A minibinder against a Parvimonas bS18 acetyltransferase

The starting design was a helical minibinder of 64 residues that rested its second and third helices against ribosomal protein bS18-alanine N-acetyltransferase from Parvimonas. All structures and outcomes here were computed by a prediction model, and real binding may differ.

Target: MILYRYAENKDVFDILSLDNENFSNNFKEAFYLEYIKNQRVIVAEKEENVIGYVIFNQILDEAEIYKIVVLKELRKKQIAFKIIEFLLNELKKNNVKKIFLEVRKNNIPAINLYKKCGFINIREIVDYYNNPKENGIMMLKEVV

Starting binder: NKDEEYAREAEELMKEFDEKVYDPGMVGEVGKILVEVKILADKNKRAEEILYELRERIKKIEFL

Structure prediction before any mutation:
Amino acid sequence: MILYRYAENKDVFDILSLDNENFSNNFKEAFYLEYIKNQRVIVAEKEENVIGYVIFNQILDEAEIYKIVVLKELRKKQIAFKIIEFLLNELKKNNVKKIFLEVRKNNIPAINLYKKCGFINIREIVDYYNNPKENGIMMLKEVV
Amino acid sequence: NKDEEYAREAEELMKEFDEKVYDPGMVGEVGKILVEVKILADKNKRAEEILYELRERIKKIEFL
């Protein structure tokens, strides 16, 4: 059974591990702890292990999704969709009206997932991503 | 002129943002600056442009 909830400080190492980050990266840990403190991180938990997360921000009635990560061997499950669904319900409760994200142009599975969640393409951004260099697609969901 | 005053306020907030955005301990303070700029952005085109730029800087610094 998978639990979807706001992250807590105890989750930070599992979150960074999902990113393939060095565990001694003090800058990224401190950064993520501040987002966790402000309820800007939601996790998917299975058997007390974090198997996916989203990190986002909200400024008044607008929100941005910064990153969604799911454990590699579980990516074909509905976990990413459920994380986004939980987040969208929370943002609606908080009176968010517009939600933005960016995604690599060639990440077709992610783009299709976001379209299923009600996001639409609004802009292509040349060379937005590096390693490899790739255009970004900015997507928007308006909350009714 | 109110429009010029709002633009100047947004420019000053951008300076404060630049002083804090690279410090993880200042995430909360950066958030407060973004709220203030967002309020101005509803009234002023320059403030709206600044808000967009600050959001892009955060993503470039922290997530990209």
């Amino acid at each position: 059974m998978i639990l979807y909830r706001y992250a807590e400080n105890k989750d930070v190492f599992d979150i960074l591990s999902l990113d393939n980050e060095n565990f001694s990266n003090n800058f990224k840990e401190a950064f993520y702890l501040e987002y966790i403190k402000n309820q800007r991180v939601i996790v998917a938990e299975k058997e007390e292990n974090v198997i996916g997360y989203v990190i986002f921000n909200q400024i008044l009635d607008e929100a941005e999704i910064y990153k969604i990560v799911v454990l590699k061997e579980l990516r074909k499950k509905q976990i990413a969709f459920k994380i986004i669904e939980f987040l969208l319900n929370e943002l609606k409760k908080n009176n968010v009206k517009k939600i933005f994200l960016e995604v690599r142009k060639n990440n077709i599975p992610a783009i299709n997932l976001y379209k299923k969640c009600g996001f639409i393409n609004i802009r292509e951004i040349v060379d937005y991503y590096n390693n490899p260099k790739e255009n970004g697609i900015m997507m928007l969901k308006e909350v009714v | 002129n109110k429009d010029e005053e709002y633009a100047r306020e947004a420019e000053e907030l951008m300076k404060e943002f630049d002083e804090k955005v690279y410090d993880p301990g200042m995430v909360g303070e950066v958030g407060k600056i973004l709220v203030e700029v967002k309020i101005l952005a509803d009234k002023n085109k320059r403030a709206e442009e600044i808000l967009y730029e600050l959001r892009e800087r955060i993503k470039k610094i922290e997530f990209l």

The binder's Pro24, Val27, Glu62 and Phe63 lay along an aromatic patch around target Phe31 and Tyr35. Its Lys38, Arg55 and Lys59 formed salt bridges with an acidic stretch comprising target Asp61, Glu62, Glu64 and Glu102. Each step mutated the binder and was compared with the reference, the best design up to then.

It would seem that phenylalanine in place of Leu51 and valine in place of Ile61 left predicted affinity higher. Leu51 had made no steady contact, whereas the larger ring packed on target Ile59, plausibly burying more nonpolar surface. Val61 brushed target Phe27 and Phe31, and binder Tyr52 gained a hydrogen bond to target Glu62. Both mutations entered the reference.

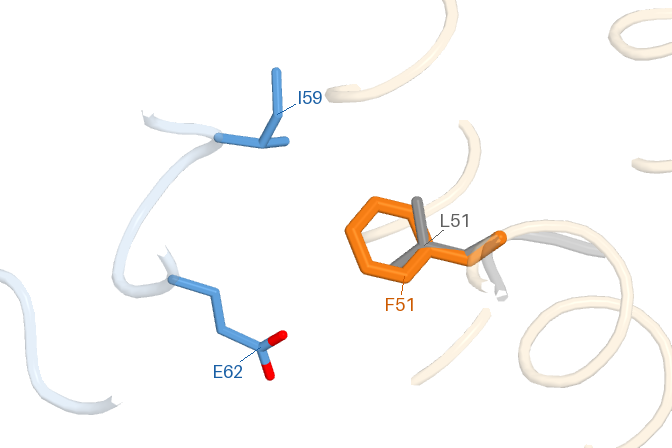
Phenylalanine in place of Leu51 near target Ile59 and Glu62, with the old side chain gray, the new orange and target residues blue. Throughout, dashed lines are the polar contacts of just the one model drawn; only those that persist from model to model count as bonds in the text.

Next came isoleucine in place of Glu56 and aspartate in place of Glu62, which seemed to hurt modelled binding badly. Ile56 removed a like-charge pairing with target Glu64 and Glu102 but gave up a hydrogen bond to target Tyr128. The shorter Asp62 still hydrogen-bonded to target Tyr35 but no longer packed on it.

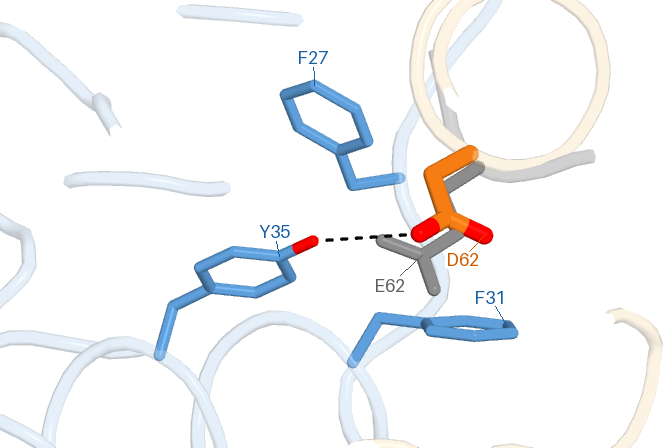
Aspartate in place of Glu62, beside target Phe27, Phe31 and Tyr35.

With leucine in place of Phe51, arginine in place of Lys59 and methionine in place of Phe63, the predicted interaction was severely undermined. The model could not place the binder reliably. Arginine kept the charge, so suspicion fell on the lost rings, which had covered target Ile59 and the patch around target Tyr32 and Tyr66.

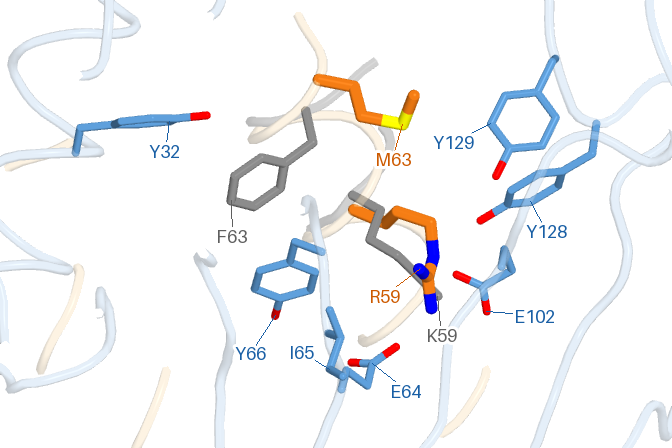
Arginine for Lys59 and methionine for Phe63, overlaid on the earlier pose near target Tyr32, Glu64, Tyr66 and Glu102.

The binder was altered by asparagine in place of Tyr52, methionine in place of Arg55 and glutamine in place of Glu62. Its predicted grip loosened greatly, leaving the pose uncertain. Methionine could not reproduce Arg55's salt bridges to target Glu62 and Glu64, and asparagine probably lacked the reach for Tyr52's hydrogen bond.

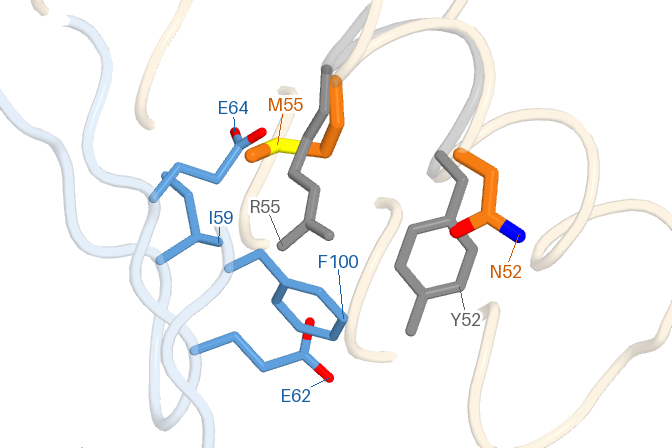
Methionine for Arg55 and asparagine for Tyr52, overlaid on the earlier pose near target Glu62, Glu64 and Phe100.

The verdict on asparagine in place of Lys38 and tryptophan in place of Phe63 was much reduced predicted binding. No dependable pose emerged. Asparagine removed the charge that had paired with target Glu62, and tryptophan may have been too bulky between target Tyr32, Ile55 and Tyr66.

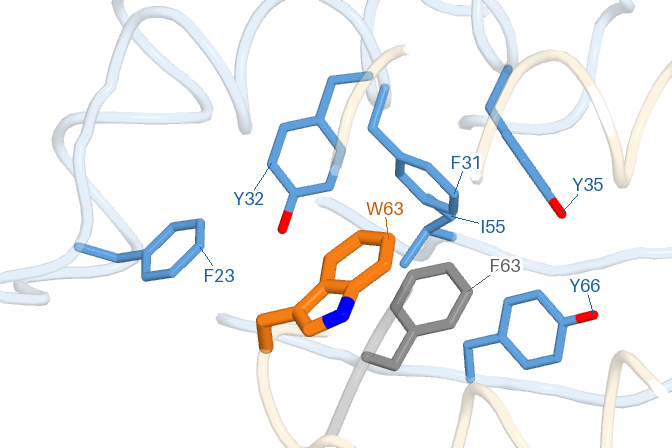
Tryptophan in place of Phe63, among target Tyr32, Tyr35, Ile55 and Tyr66.

Phenylalanine in place of Asp23, lysine in place of Tyr52 and leucine in place of Lys59 appeared to leave computed affinity far lower. The binder's placement was unclear. Asp23 had only grazed the target, making the loss of Tyr52's ring or of Lys59's salt bridges to target Glu64 and Glu102 the likelier cause.

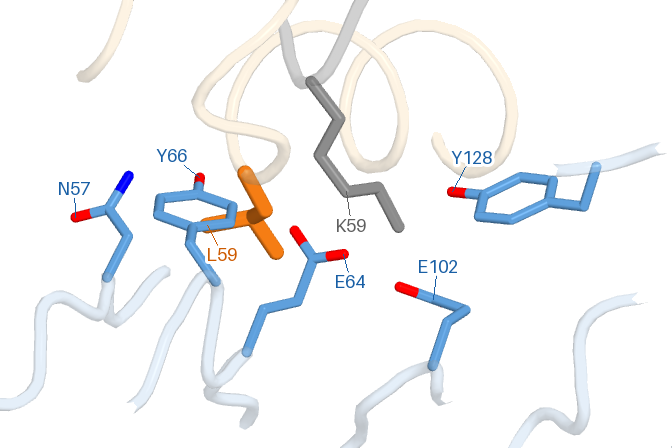
Leucine in place of Lys59, overlaid on the earlier pose near target Glu64, Tyr66 and Glu102.

A pass with phenylalanine in place of Tyr22 and glutamate in place of Lys38 seemed very harmful to predicted binding. No trustworthy pose was found. Position 22 lost only a peripheral hydroxyl, but the charge reversal at 38 probably turned attraction to target Glu62 into repulsion.

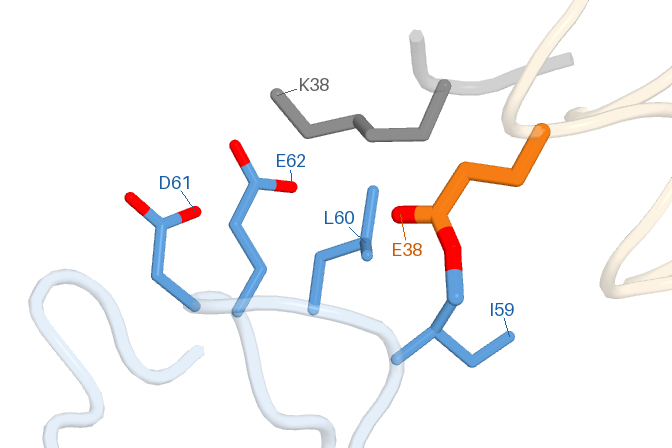
Glutamate in place of Lys38, beside target Leu60, Asp61 and Glu62.

With glutamate in place of Asp23, arginine in place of Lys38 and isoleucine in place of Lys59, the modelled interaction was strongly undermined. Glu23 still grazed target Phe31, and Arg38 kept the salt bridge to target Glu62. Isoleucine packed on target Tyr66 but forfeited Lys59's salt bridges, and binder Tyr52 lost its hydrogen bond. Either loss may have mattered.

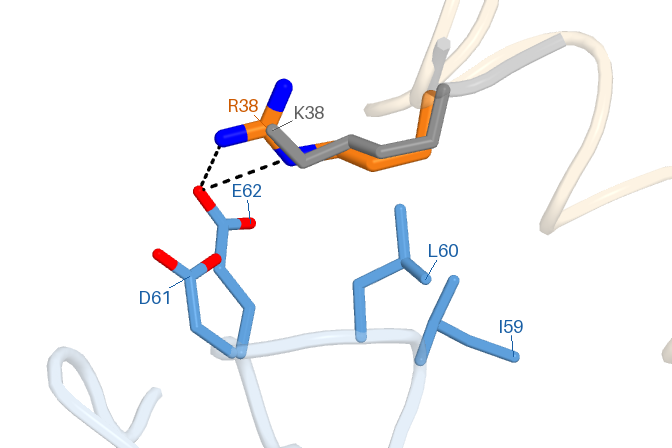
Arginine in place of Lys38, beside target Ile59, Leu60 and Glu62.

The binder then received aspartate in place of Lys38, methionine in place of Phe51 and isoleucine in place of Phe63. Its expected hold became far looser, with no settled pose. An acid now stood where lysine had met target Glu62, and the rings that had packed on target Ile59 and Tyr66 were gone.

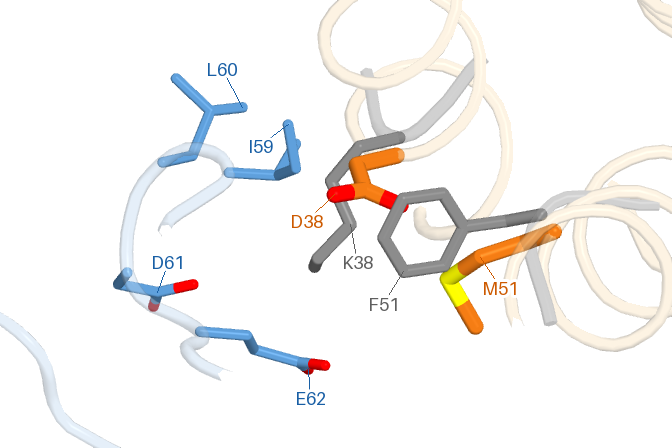
Aspartate for Lys38 and methionine for Phe51, overlaid on the earlier pose near target Ile59, Asp61 and Glu62.

The verdict on asparagine in place of Arg55, alanine in place of Val61 and leucine in place of Glu62 was sharply reduced computed binding. Asn55 lost the salt bridges to target Glu62 and Glu64 and the packing on target Phe100, while Ala61 made no steady contact. Leu62 kept the packing on target Phe31 and Tyr35, without glutamate's hydrogen bond.

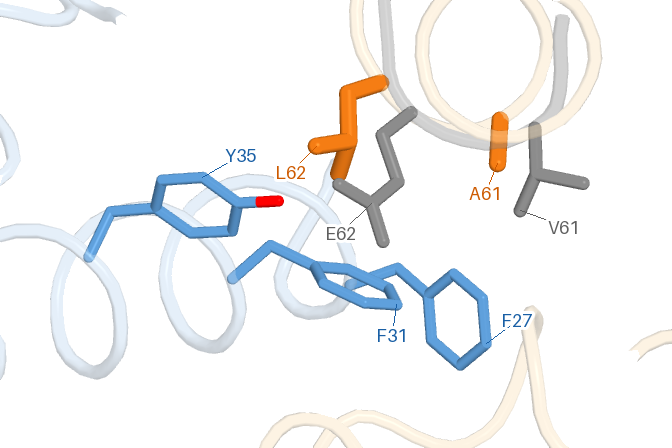
Leucine for Glu62 and alanine for Val61, beside target Phe27, Phe31 and Tyr35.

It would seem that aspartate in place of Tyr22, glutamine in place of Leu34 and leucine in place of Glu62 left predicted affinity higher. Asp22 stayed peripheral, Gln34 still packed on target Ile59, and binder Val61 settled against target Phe31. Leucine plausibly suited target Phe31 and Tyr35 better than a charged group, though its share was not isolated. Its presence here suggested that the previous step had suffered at position 55 or 61. All three mutations joined the reference.

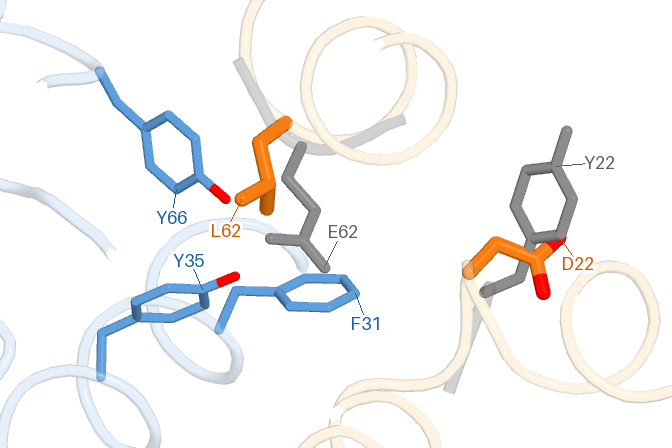
Leucine for Glu62 and aspartate for Tyr22, with target Phe31, Tyr35 and Tyr66.

Trying alanine in place of Glu48, leucine in place of Ile58 and glycine in place of Leu64 seemed about neutral for predicted binding. Position 48 had no steady contact either way, Leu58 touched the target lightly as isoleucine had, and Gly64 gave up only glancing contact with target Tyr128 and Tyr129. The reference stood.

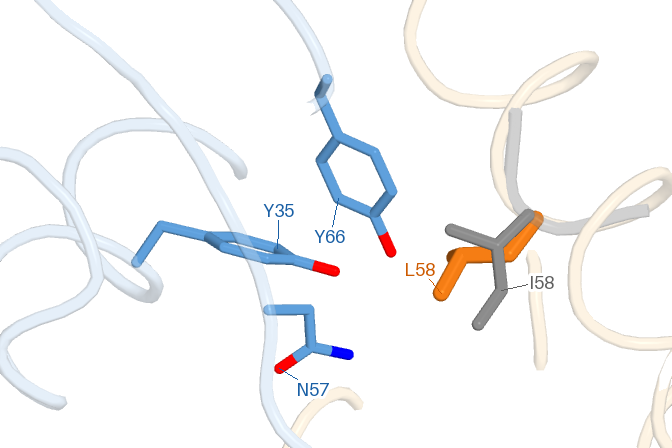
Leucine in place of Ile58, beside target Tyr35, Asn57 and Tyr66.

With asparagine in place of Phe51, glutamine in place of Tyr52 and alanine in place of Phe63, the computed interaction was heavily undermined. The pose could not be established. Rings that had lain on target Ile59, Glu62 and the surface around Tyr66 were removed together, probably stripping away much of the packing.

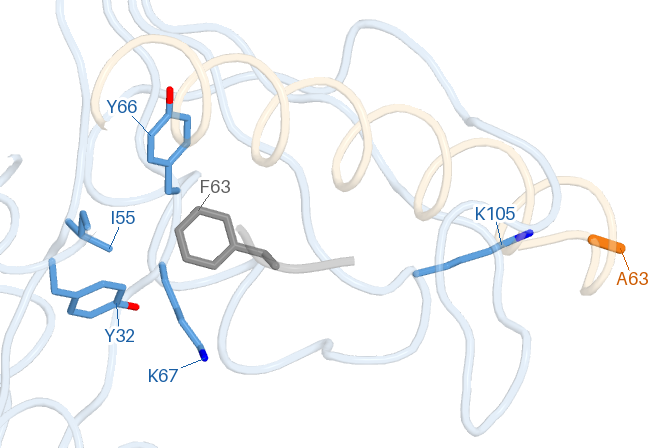
Alanine in place of Phe63, overlaid on the earlier pose near target Tyr32, Ile55, Tyr66 and Lys67.

The binder was altered by leucine in place of Val21, phenylalanine in place of Pro24 and histidine in place of Tyr52. Its modelled grip loosened considerably. Leu21 remained marginal, and Phe24 traded proline's contact with target Phe31 for target Phe27. His52 lost tyrosine's hydrogen bond and packing on target Glu62, suggesting that a smaller ring was not enough.

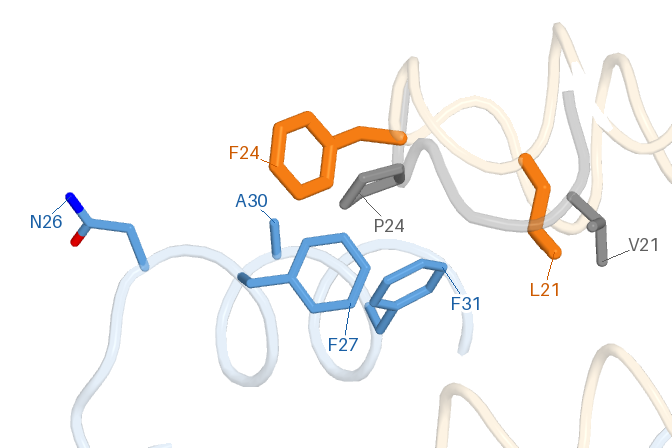
Phenylalanine for Pro24 and leucine for Val21, near target Phe27, Ala30 and Phe31.

The verdict on isoleucine in place of Leu62 and valine in place of Phe63 was reduced predicted binding. Ile62 retained leucine's contacts with target Phe31 and Tyr35. Val63 reached only target Tyr66, losing target Tyr32, Ile55 and Lys67, so it probably underfilled the site.

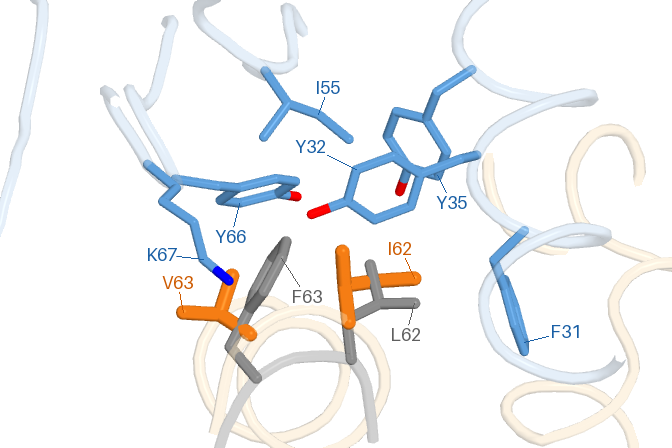
Isoleucine for Leu62 and valine for Phe63, among target Phe31, Tyr32, Tyr35 and Tyr66.

Tryptophan in place of Gln34 and arginine in place of Tyr52 appeared to leave expected affinity much lower. The model gave no convincing placement. Tryptophan may have crowded target Ile59, and arginine, despite a charge complementary to target Glu62, may have been a poor substitute for tyrosine's shape.

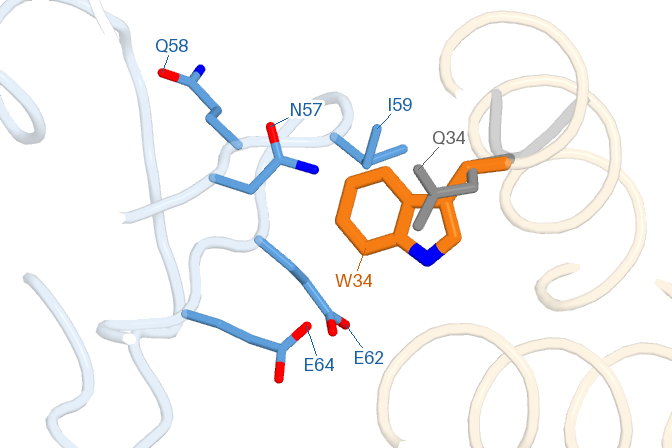
Tryptophan in place of Gln34, overlaid on the earlier pose near target Asn57, Gln58 and Ile59.

A pass with asparagine in place of Asp23 and serine in place of Gln34 seemed to hurt predicted binding greatly. Asn23 lost a faint contact with target Phe31, and Ser34 still packed on target Ile59. Packing shifted around the aromatic patch, but the contacts did not explain so large a drop.

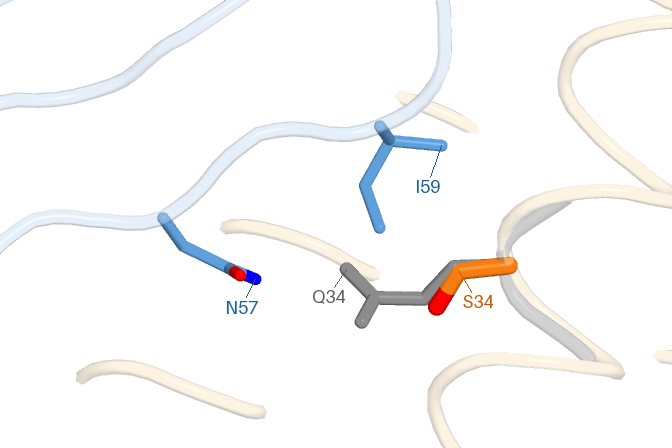
Serine in place of Gln34, beside target Asn57 and Ile59.

With tryptophan in place of Gly31, glutamate in place of Ile58 and glutamate in place of Lys59, the predicted interaction was essentially undisturbed. Glu59 replaced salt bridges with like-charge proximity to target Glu64 and Glu102, though it hydrogen-bonded to target Tyr128. Trp31 spread over target Tyr35, Asn38, Arg40, Asn57 and Ile59, and Glu58 hydrogen-bonded to target Tyr35 and Tyr66. These gains may have offset the charge reversal, and the reference was kept.

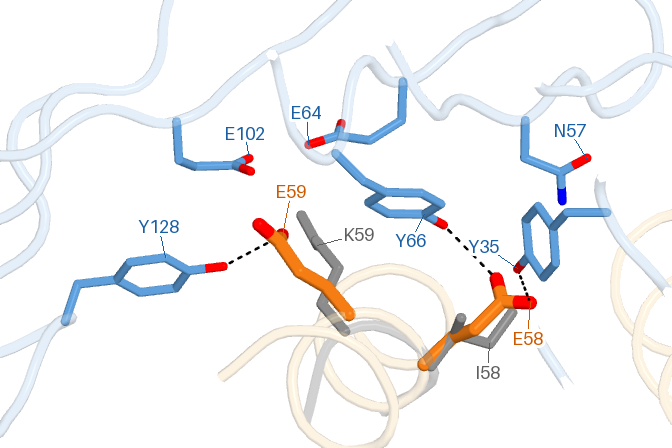
Glutamate for both Lys59 and Ile58, near target Tyr35, Glu64, Tyr66 and Glu102.

The binder received asparagine in place of Ile58 and valine in place of Leu62. Its predicted grip was loosened. Asn58 hydrogen-bonded to target Tyr35 and Tyr66, but the shorter Val62 exchanged target Phe31 for Tyr66, and binder Val61 lost target Phe27. Poorer coverage of those rings was a plausible cause.

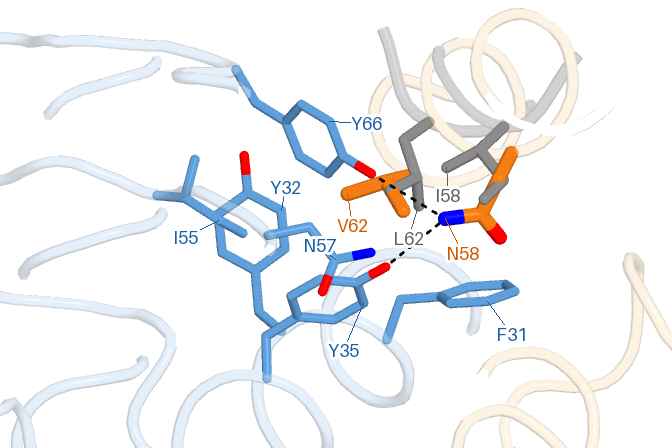
Valine for Leu62 and asparagine for Ile58, near target Phe31, Tyr35 and Tyr66.

The best design overall carried Asp22, Gln34, Phe51, Val61 and Leu62. It was predicted to bind far better than the start, with a confidently modelled interface.

Final binder: NKDEEYAREAEELMKEFDEKVDDPGMVGEVGKIQVEVKILADKNKRAEEIFYELRERIKKVLFL

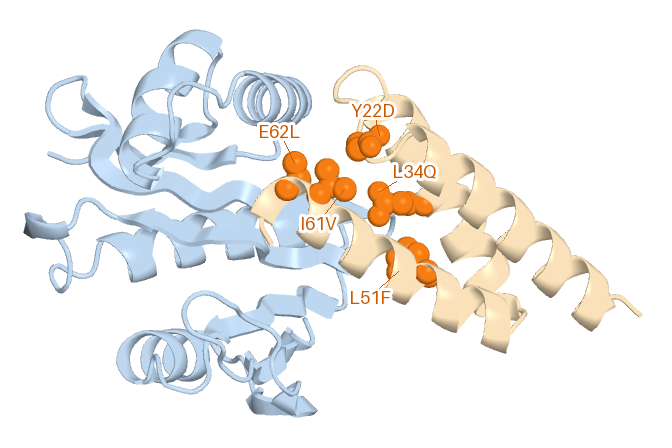
The final complex, with the target pale blue, the binder pale orange and side chains differing from the start as orange spheres.

Mutations always came in groups, so preferences at single positions remained inferences. On the target's aromatic surface, the predictions favored nonpolar packing from binder Pro24, Val27, Val61, Leu62 and Phe63, with Phe51 covering target Ile59. Along the acidic stretch, they favored Lys38, Arg55 and Lys59 for salt bridges and Tyr52 for its hydrogen bond to target Glu62. Lys59 was replaced without a net loss only alongside new contacts from positions 31 and 58, while positions 48, 58 and 64 appeared tolerant. The predictions argued against acids at 38, short side chains at 55 or 62, serine or tryptophan at 34, and every tested replacement of the rings at 51, 52 and 63.